Engineer: The target is the Mth938 domain-containing protein, with this sequence: MASPTIASLSWGQMKVQGSTLTYKDCKVWPGGSRAWDWRETGTEHSPGVQPADVKEVAEKGVQTLVIGRGMSEALKVPPSTVEYLQKQGINVRVLQTEQAVKEYNALVAQGVRVGGVFHSTC

The starting nanobody, numbered sequentially along its chain, is: QVQLVESGGGLVQAGGSLRLSCAASGSISIRYDTGWYRQAPGKQRELVAAIDDGDFTYYADSVKGRFTISRDNAKNTVYLQMNSLKPGDTAVYYCNLLESSGYSTYEYWGQGTQVTVSS

Predicted starting complex, target first:
């Protein structure tokens, strides 16, 4: 299945093709999306995104995983999380969320099996 | 029911300062993601400053170093301190609050307060 396009991004609000929900934080993968609920993993801005936060998306067989680390880049992405993904052969992009969405959508348009986790506030 | 009430707008000379307030009433806490937007006539509404539920802040490039957002949880109020005002800051300023429930967000807007900066 194709990766869905991120239809819009604004402060604290994201919409994804094929979803009727407005997300604050979201996970996106080929064929789906859902809310990224930091309470599930205990994630905080520091030390940041954990392997558990990206595991679900990684398991969908993505070639590239984009991490949007916030509009102010306050969400840290520790090396251990990047290494976790790289050990599975996944290309990792860690970007400010506006740029992350632009790169994610460009990869979708190229037909890449791309996934992502995006934080739409700080 | 939730209401956001902005205050503190007015007419000020260029170089001057204003402090905007956004008081939330009803059952909602200003601890959620809160931001200030502005809209000048004929322009698109733009985010000016925001403070998230962890007290991290965001500022548009056009206001960095001049505007400061802050929150007083005891008063359930968010402030925008605006210094070194320029005529280009003239706009209606709106308070916005995003109430998150884990799966979805609900958006609340105030009625706006006019800021006019004269040369």

Analyst: All structures here are computed, as is every verdict on whether a change helps, hurts or preserves binding; nothing is measured.

Engineer: What does p.Thr105Val do in the nanobody's CDR3?

Analyst: It is predicted to improve binding and becomes the working design. Like threonine, Val105 rests against the target's Lys24, and it adds a backbone-to-backbone hydrogen bond with the target's Thr22. Replacing a hydroxyl with a methyl may suit the hydrocarbon stretch of that lysine and help the backbones line up.

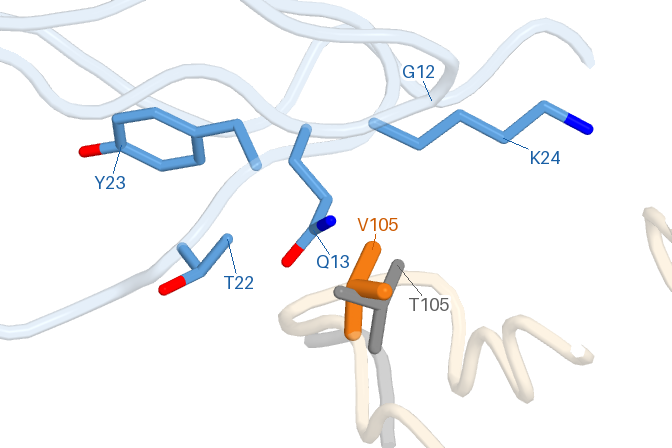
Position 105 with p.Thr105Val near target Thr22 and Lys24, with the old side chain gray, the new one orange and target residues blue. Only one of the repeated predictions is pictured each time, with dashes for its possible hydrogen bonds; a bond that most other predictions lack is treated as absent in the text.

Engineer: And p.Tyr103Ile, in the same loop?

Analyst: That is predicted to be tolerated, and the working design stays as it is. Both side chains only graze the target's Leu21, Thr22, Tyr23 and Ala35, so the aromatic ring seems to offer little here.

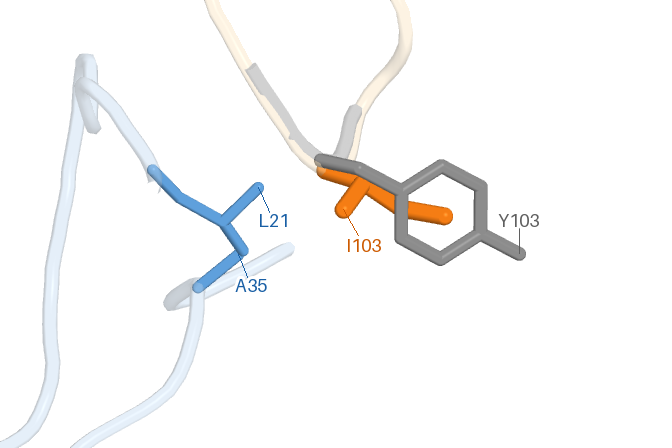
The p.Tyr103Ile substitution beside target Leu21 and Ala35.

Engineer: What about p.Thr57Leu/p.Leu98Trp?

Analyst: The pair is predicted to be severely damaging and is dropped. Thr57 in CDR2 only brushes the target's Ser72 and Cys122, whereas Leu98 in CDR3 sits against its Trp11, Gly12 and Gln13. The variant has no reliable modelled arrangement, so its contacts are unknown. Tryptophan may be too bulky there, but this trial cannot separate the substitutions.

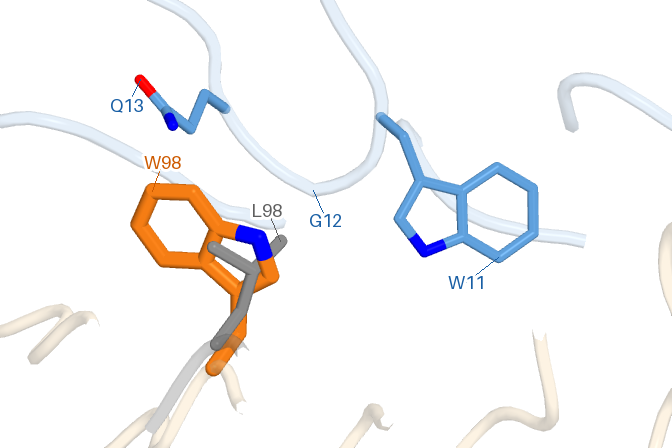
The p.Leu98Trp substitution with target Trp11, Gly12 and Gln13.

Engineer: How does p.Asp33His fare in CDR1?

Analyst: It is predicted to weaken binding, so Asp33 stays. The aspartate forms a salt bridge with the target's Lys24 and touches its Thr121. Histidine contacts both, plus Trp11, but loses the bridge, and the binder's Ser104 loses its hydrogen bond to the backbone of target Thr22. Extra contact apparently cannot replace the negative charge.

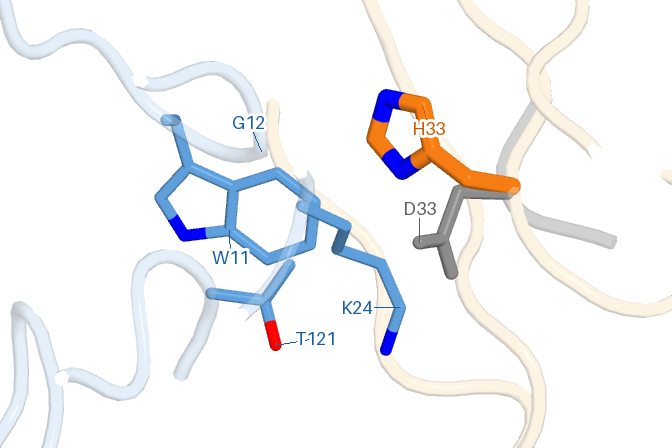
The p.Asp33His substitution near target Trp11, Lys24 and Thr121, with the old binder laid onto the new pose.

Engineer: What happens with p.Asp52His in CDR2?

Analyst: The predicted effect is strongly negative, and the substitution is discarded. Asp52 lies against the target's Trp11 and Cys122. With histidine, the complex cannot be modelled with confidence. Crowding by the ring or loss of the charge could be responsible.

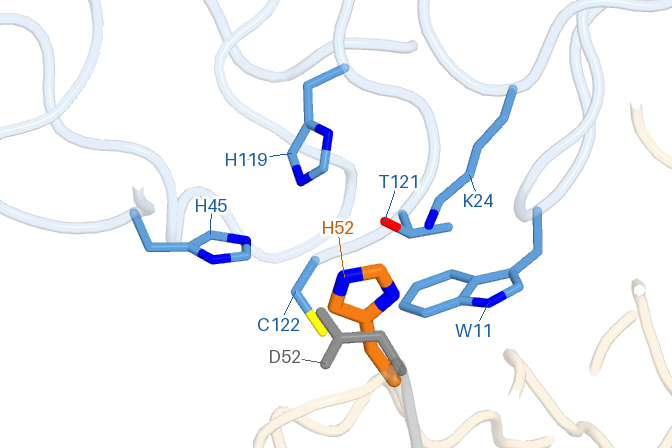
The p.Asp52His substitution among target Trp11, Lys24, His45 and Cys122.

Engineer: Back in CDR3, what does p.Ser104Asp give?

Analyst: Predicted binding is essentially unchanged, and serine is retained. Aspartate preserves the hydrogen bond to the backbone of target Thr22 and adds contact with Leu21, to no evident benefit. Either small polar side chain seems to serve.

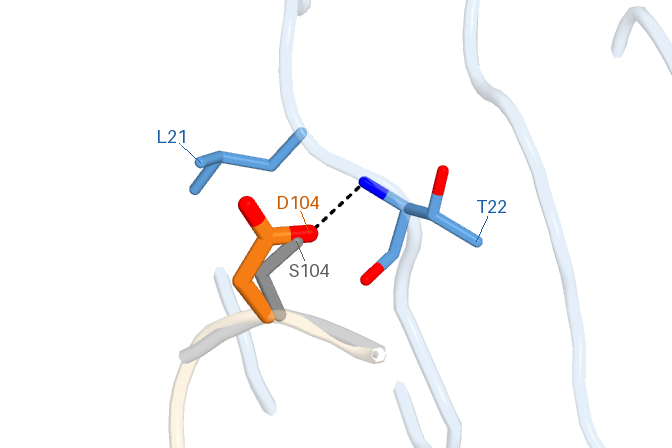
The p.Ser104Asp substitution next to target Leu21 and Thr22.

Engineer: And p.Ser100Gly/p.Tyr103Glu, both in CDR3?

Analyst: Together they are predicted to be advantageous, and both enter the working design. Gly100, like serine, hardly reaches the target's Lys24, while Glu103 settles against its Leu21 more firmly than tyrosine does. Elsewhere, the binder's Asp33, Asp52 and Ser101 gain hydrogen bonds to target Thr121, His45 and Arg39, respectively. The binder's Asp53 loses its salt bridge to Lys24, and Asp52 and Leu98 ease away from target Trp11. The interface seems to rearrange, and neither substitution can take the credit alone.

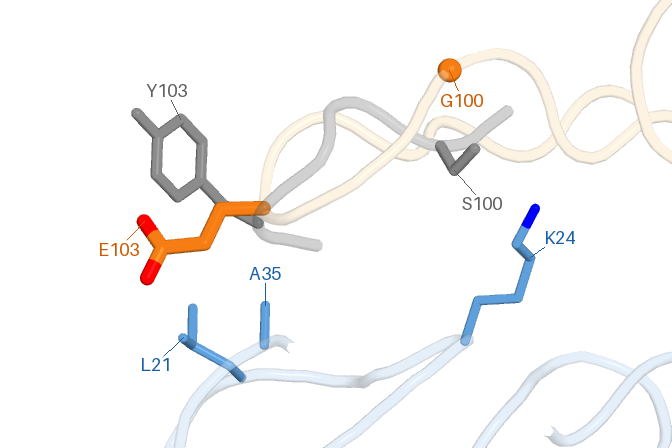
The p.Ser100Gly/p.Tyr103Glu pair with target Leu21, Lys24 and Ala35.

Engineer: What comes of p.Tyr58Val in CDR2?

Analyst: It is predicted to impair binding and is left out. Tyr58 leans on the target's Trp11. Valine keeps that contact and adds Cys122, but the neighbouring Thr57 loses a backbone hydrogen bond to target Ser72. The larger ring may cover the tryptophan better or hold this part of CDR2 in place.

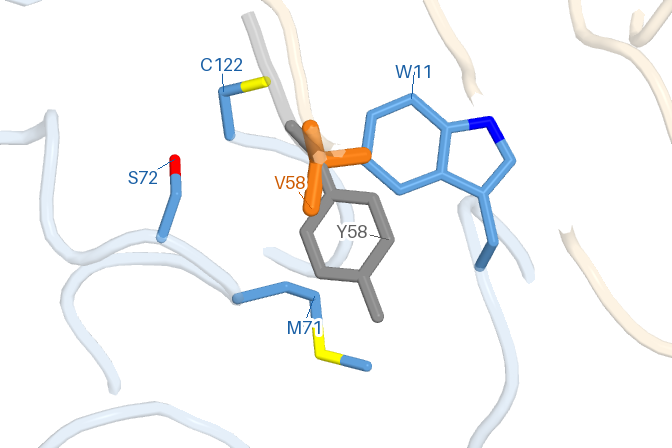
The p.Tyr58Val substitution near target Trp11, Ser72 and Cys122.

Engineer: How about p.Glu103Val/p.Val105Thr?

Analyst: The predicted effect is negative, so Glu103 and Val105 remain. Position 103 trades the target's Leu21 for Ala35, and position 105 goes from light contact with its Lys24 to no consistent contact. The binder's Asp53 regains the Lys24 salt bridge and Leu98 returns to target Trp11, but Asp33 loses its hydrogen bond to target Thr121. The result fits the earlier preference for valine at 105, though position 103 may contribute too.

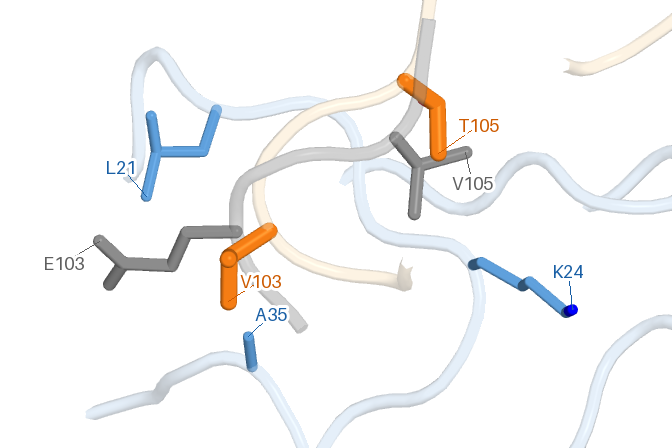
The p.Glu103Val/p.Val105Thr pair with target Leu21, Lys24 and Ala35.

Engineer: What does p.Gly100Leu do?

Analyst: Leucine is predicted to strengthen binding and joins the working design. It lies against the target's Lys24, which glycine scarcely reaches. The binder's Asp53 recovers its salt bridge to that lysine, and Asp52 and Leu98 close on target Trp11 again, while the hydrogen bonds gained with p.Ser100Gly/p.Tyr103Glu disappear. A plausible reading is that leucine shields the lysine's hydrocarbon chain and leaves its charged tip to the aspartates.

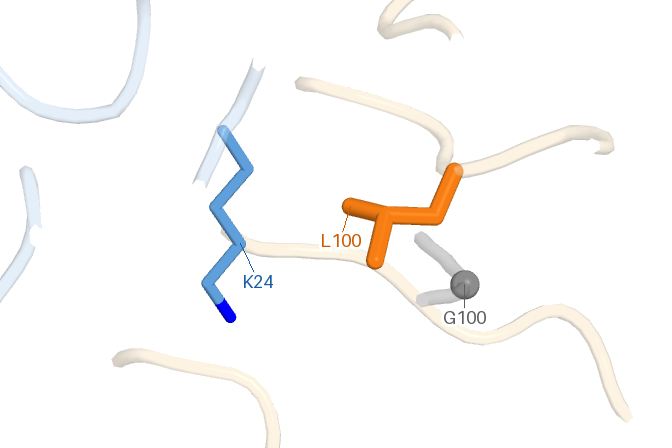
The p.Gly100Leu substitution beside target Lys24.

Engineer: And p.Ala50Met/p.Val105Thr?

Analyst: This combination is predicted to be damaging and is not kept. In CDR2, Met50 extends alanine's contact with target Trp11 to Thr121 and Cys122. Thr105 retains the backbone pairing with target Thr22 and the contact with Lys24, and adds a hydrogen bond to the Gly12 backbone. The binder's Tyr58 also reaches target Ser72. However, Asp52 and Leu98 lose their hold on Trp11, and the binder's Glu107 loses a hydrogen bond to target Gln13. Methionine may displace its neighbours, but threonine is already disfavored at 105, so the blame is uncertain.

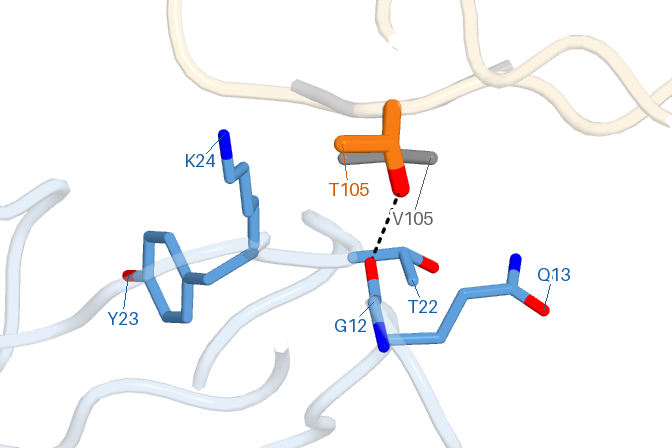
The p.Val105Thr substitution with target Gly12, Thr22 and Lys24.

Engineer: What about p.Thr57Gln on its own?

Analyst: It is predicted to be neutral, and threonine stays. Either residue makes only glancing contact with the target's Cys122, which suggests this side chain matters little to the interface.

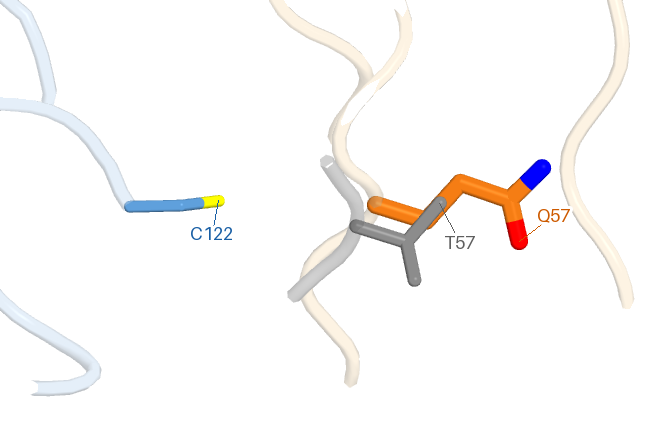
The p.Thr57Gln substitution near target Cys122.

Engineer: How does p.Ile51Gln fare, also in CDR2?

Analyst: It is predicted to be tolerated, without changing the working design. Isoleucine and glutamine both just skim the target's Trp11. The adjacent Asp52 loses its contact with that tryptophan, apparently at little cost.

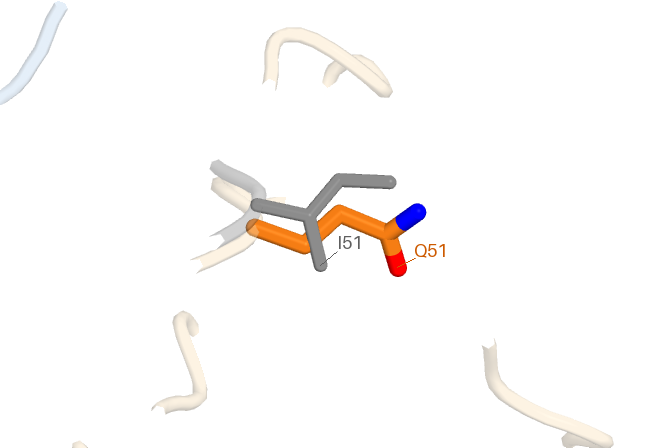
The p.Ile51Gln substitution, with no target residue close enough to be drawn.

Engineer: And p.Phe56Tyr/p.Ser104Glu?

Analyst: Predicted binding stays about level, and neither is adopted. In CDR2, Tyr56 covers the target's His45, Ala74 and Cys122 as phenylalanine does. Glu104 still touches target Leu21 but gives up serine's hydrogen bond to the Thr22 backbone. That bond may be dispensable, unless the tyrosine offsets its loss.

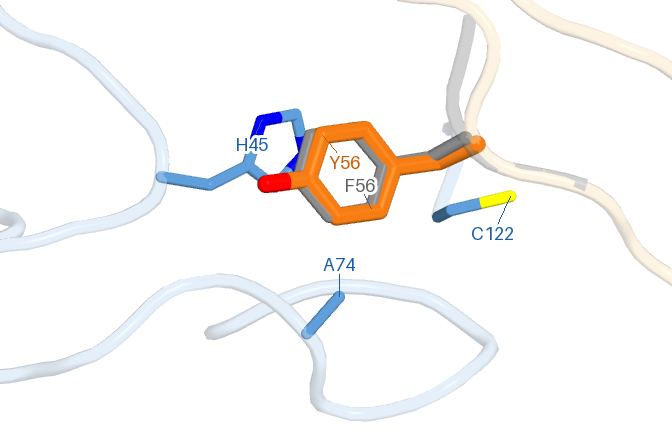
The p.Phe56Tyr substitution with target His45, Ala74 and Cys122.

Engineer: What does p.Leu100Glu do?

Analyst: It is predicted to weaken binding, so leucine remains. Glutamate keeps the contact with the target's Lys24 and even forms a salt bridge to it, so the contacts alone do not explain the result. With the binder's Asp33 and Asp53 already serving that lysine, another acid may crowd like charges together and be costly to pull out of water.

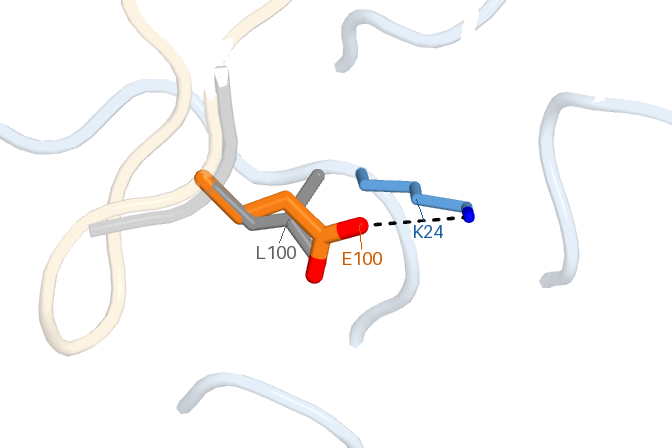
The p.Leu100Glu substitution beside target Lys24.

Engineer: Which design comes out best overall?

Analyst: The one carrying p.Ser100Leu/p.Tyr103Glu/p.Thr105Val, which is predicted to bind far better than the starting nanobody and has a confidently modelled interface. Its sequence is: QVQLVESGGGLVQAGGSLRLSCAASGSISIRYDTGWYRQAPGKQRELVAAIDDGDFTYYADSVKGRFTISRDNAKNTVYLQMNSLKPGDTAVYYCNLLELSGESVYEYWGQGTQVTVSS

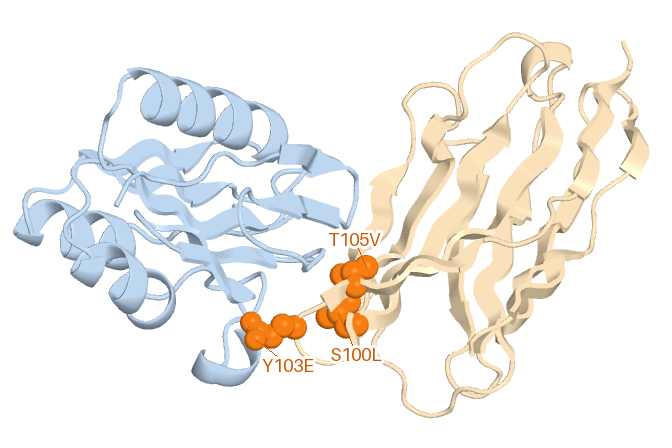
The whole final complex, with the target pale blue, the binder pale orange and side chains that differ from the start as orange spheres.

Engineer: So what does this target want from a binder?

Analyst: The predictions favor a design built around the target's Lys24 and Trp11. Lys24 takes acidic partners at binder positions 33 and 53, with nonpolar Leu100 and Val105 alongside. Around Trp11, they favor keeping framework Leu47, small Ala50, Asp52, Leu98 and the ring of Tyr58. An aromatic residue at 56 covers the target's His45, Ala74 and Cys122.

Along CDR3, Val105 pairs its backbone with target Thr22, a small polar residue suits 104, and Glu107 hydrogen-bonds to target Gln13. Glu103 touches target Leu21 and hydrogen-bonds to the Ala35 backbone, although its benefit is never isolated. Positions 51 and 57 both accept glutamine.

The predictions argue against histidine at 33 or 52, valine at 58, threonine at 105 and an extra acid at 100. Added bulk at 50 or 98 is suspect, though seen only in paired substitutions. A new contact, even a salt bridge, does not by itself mean better predicted binding.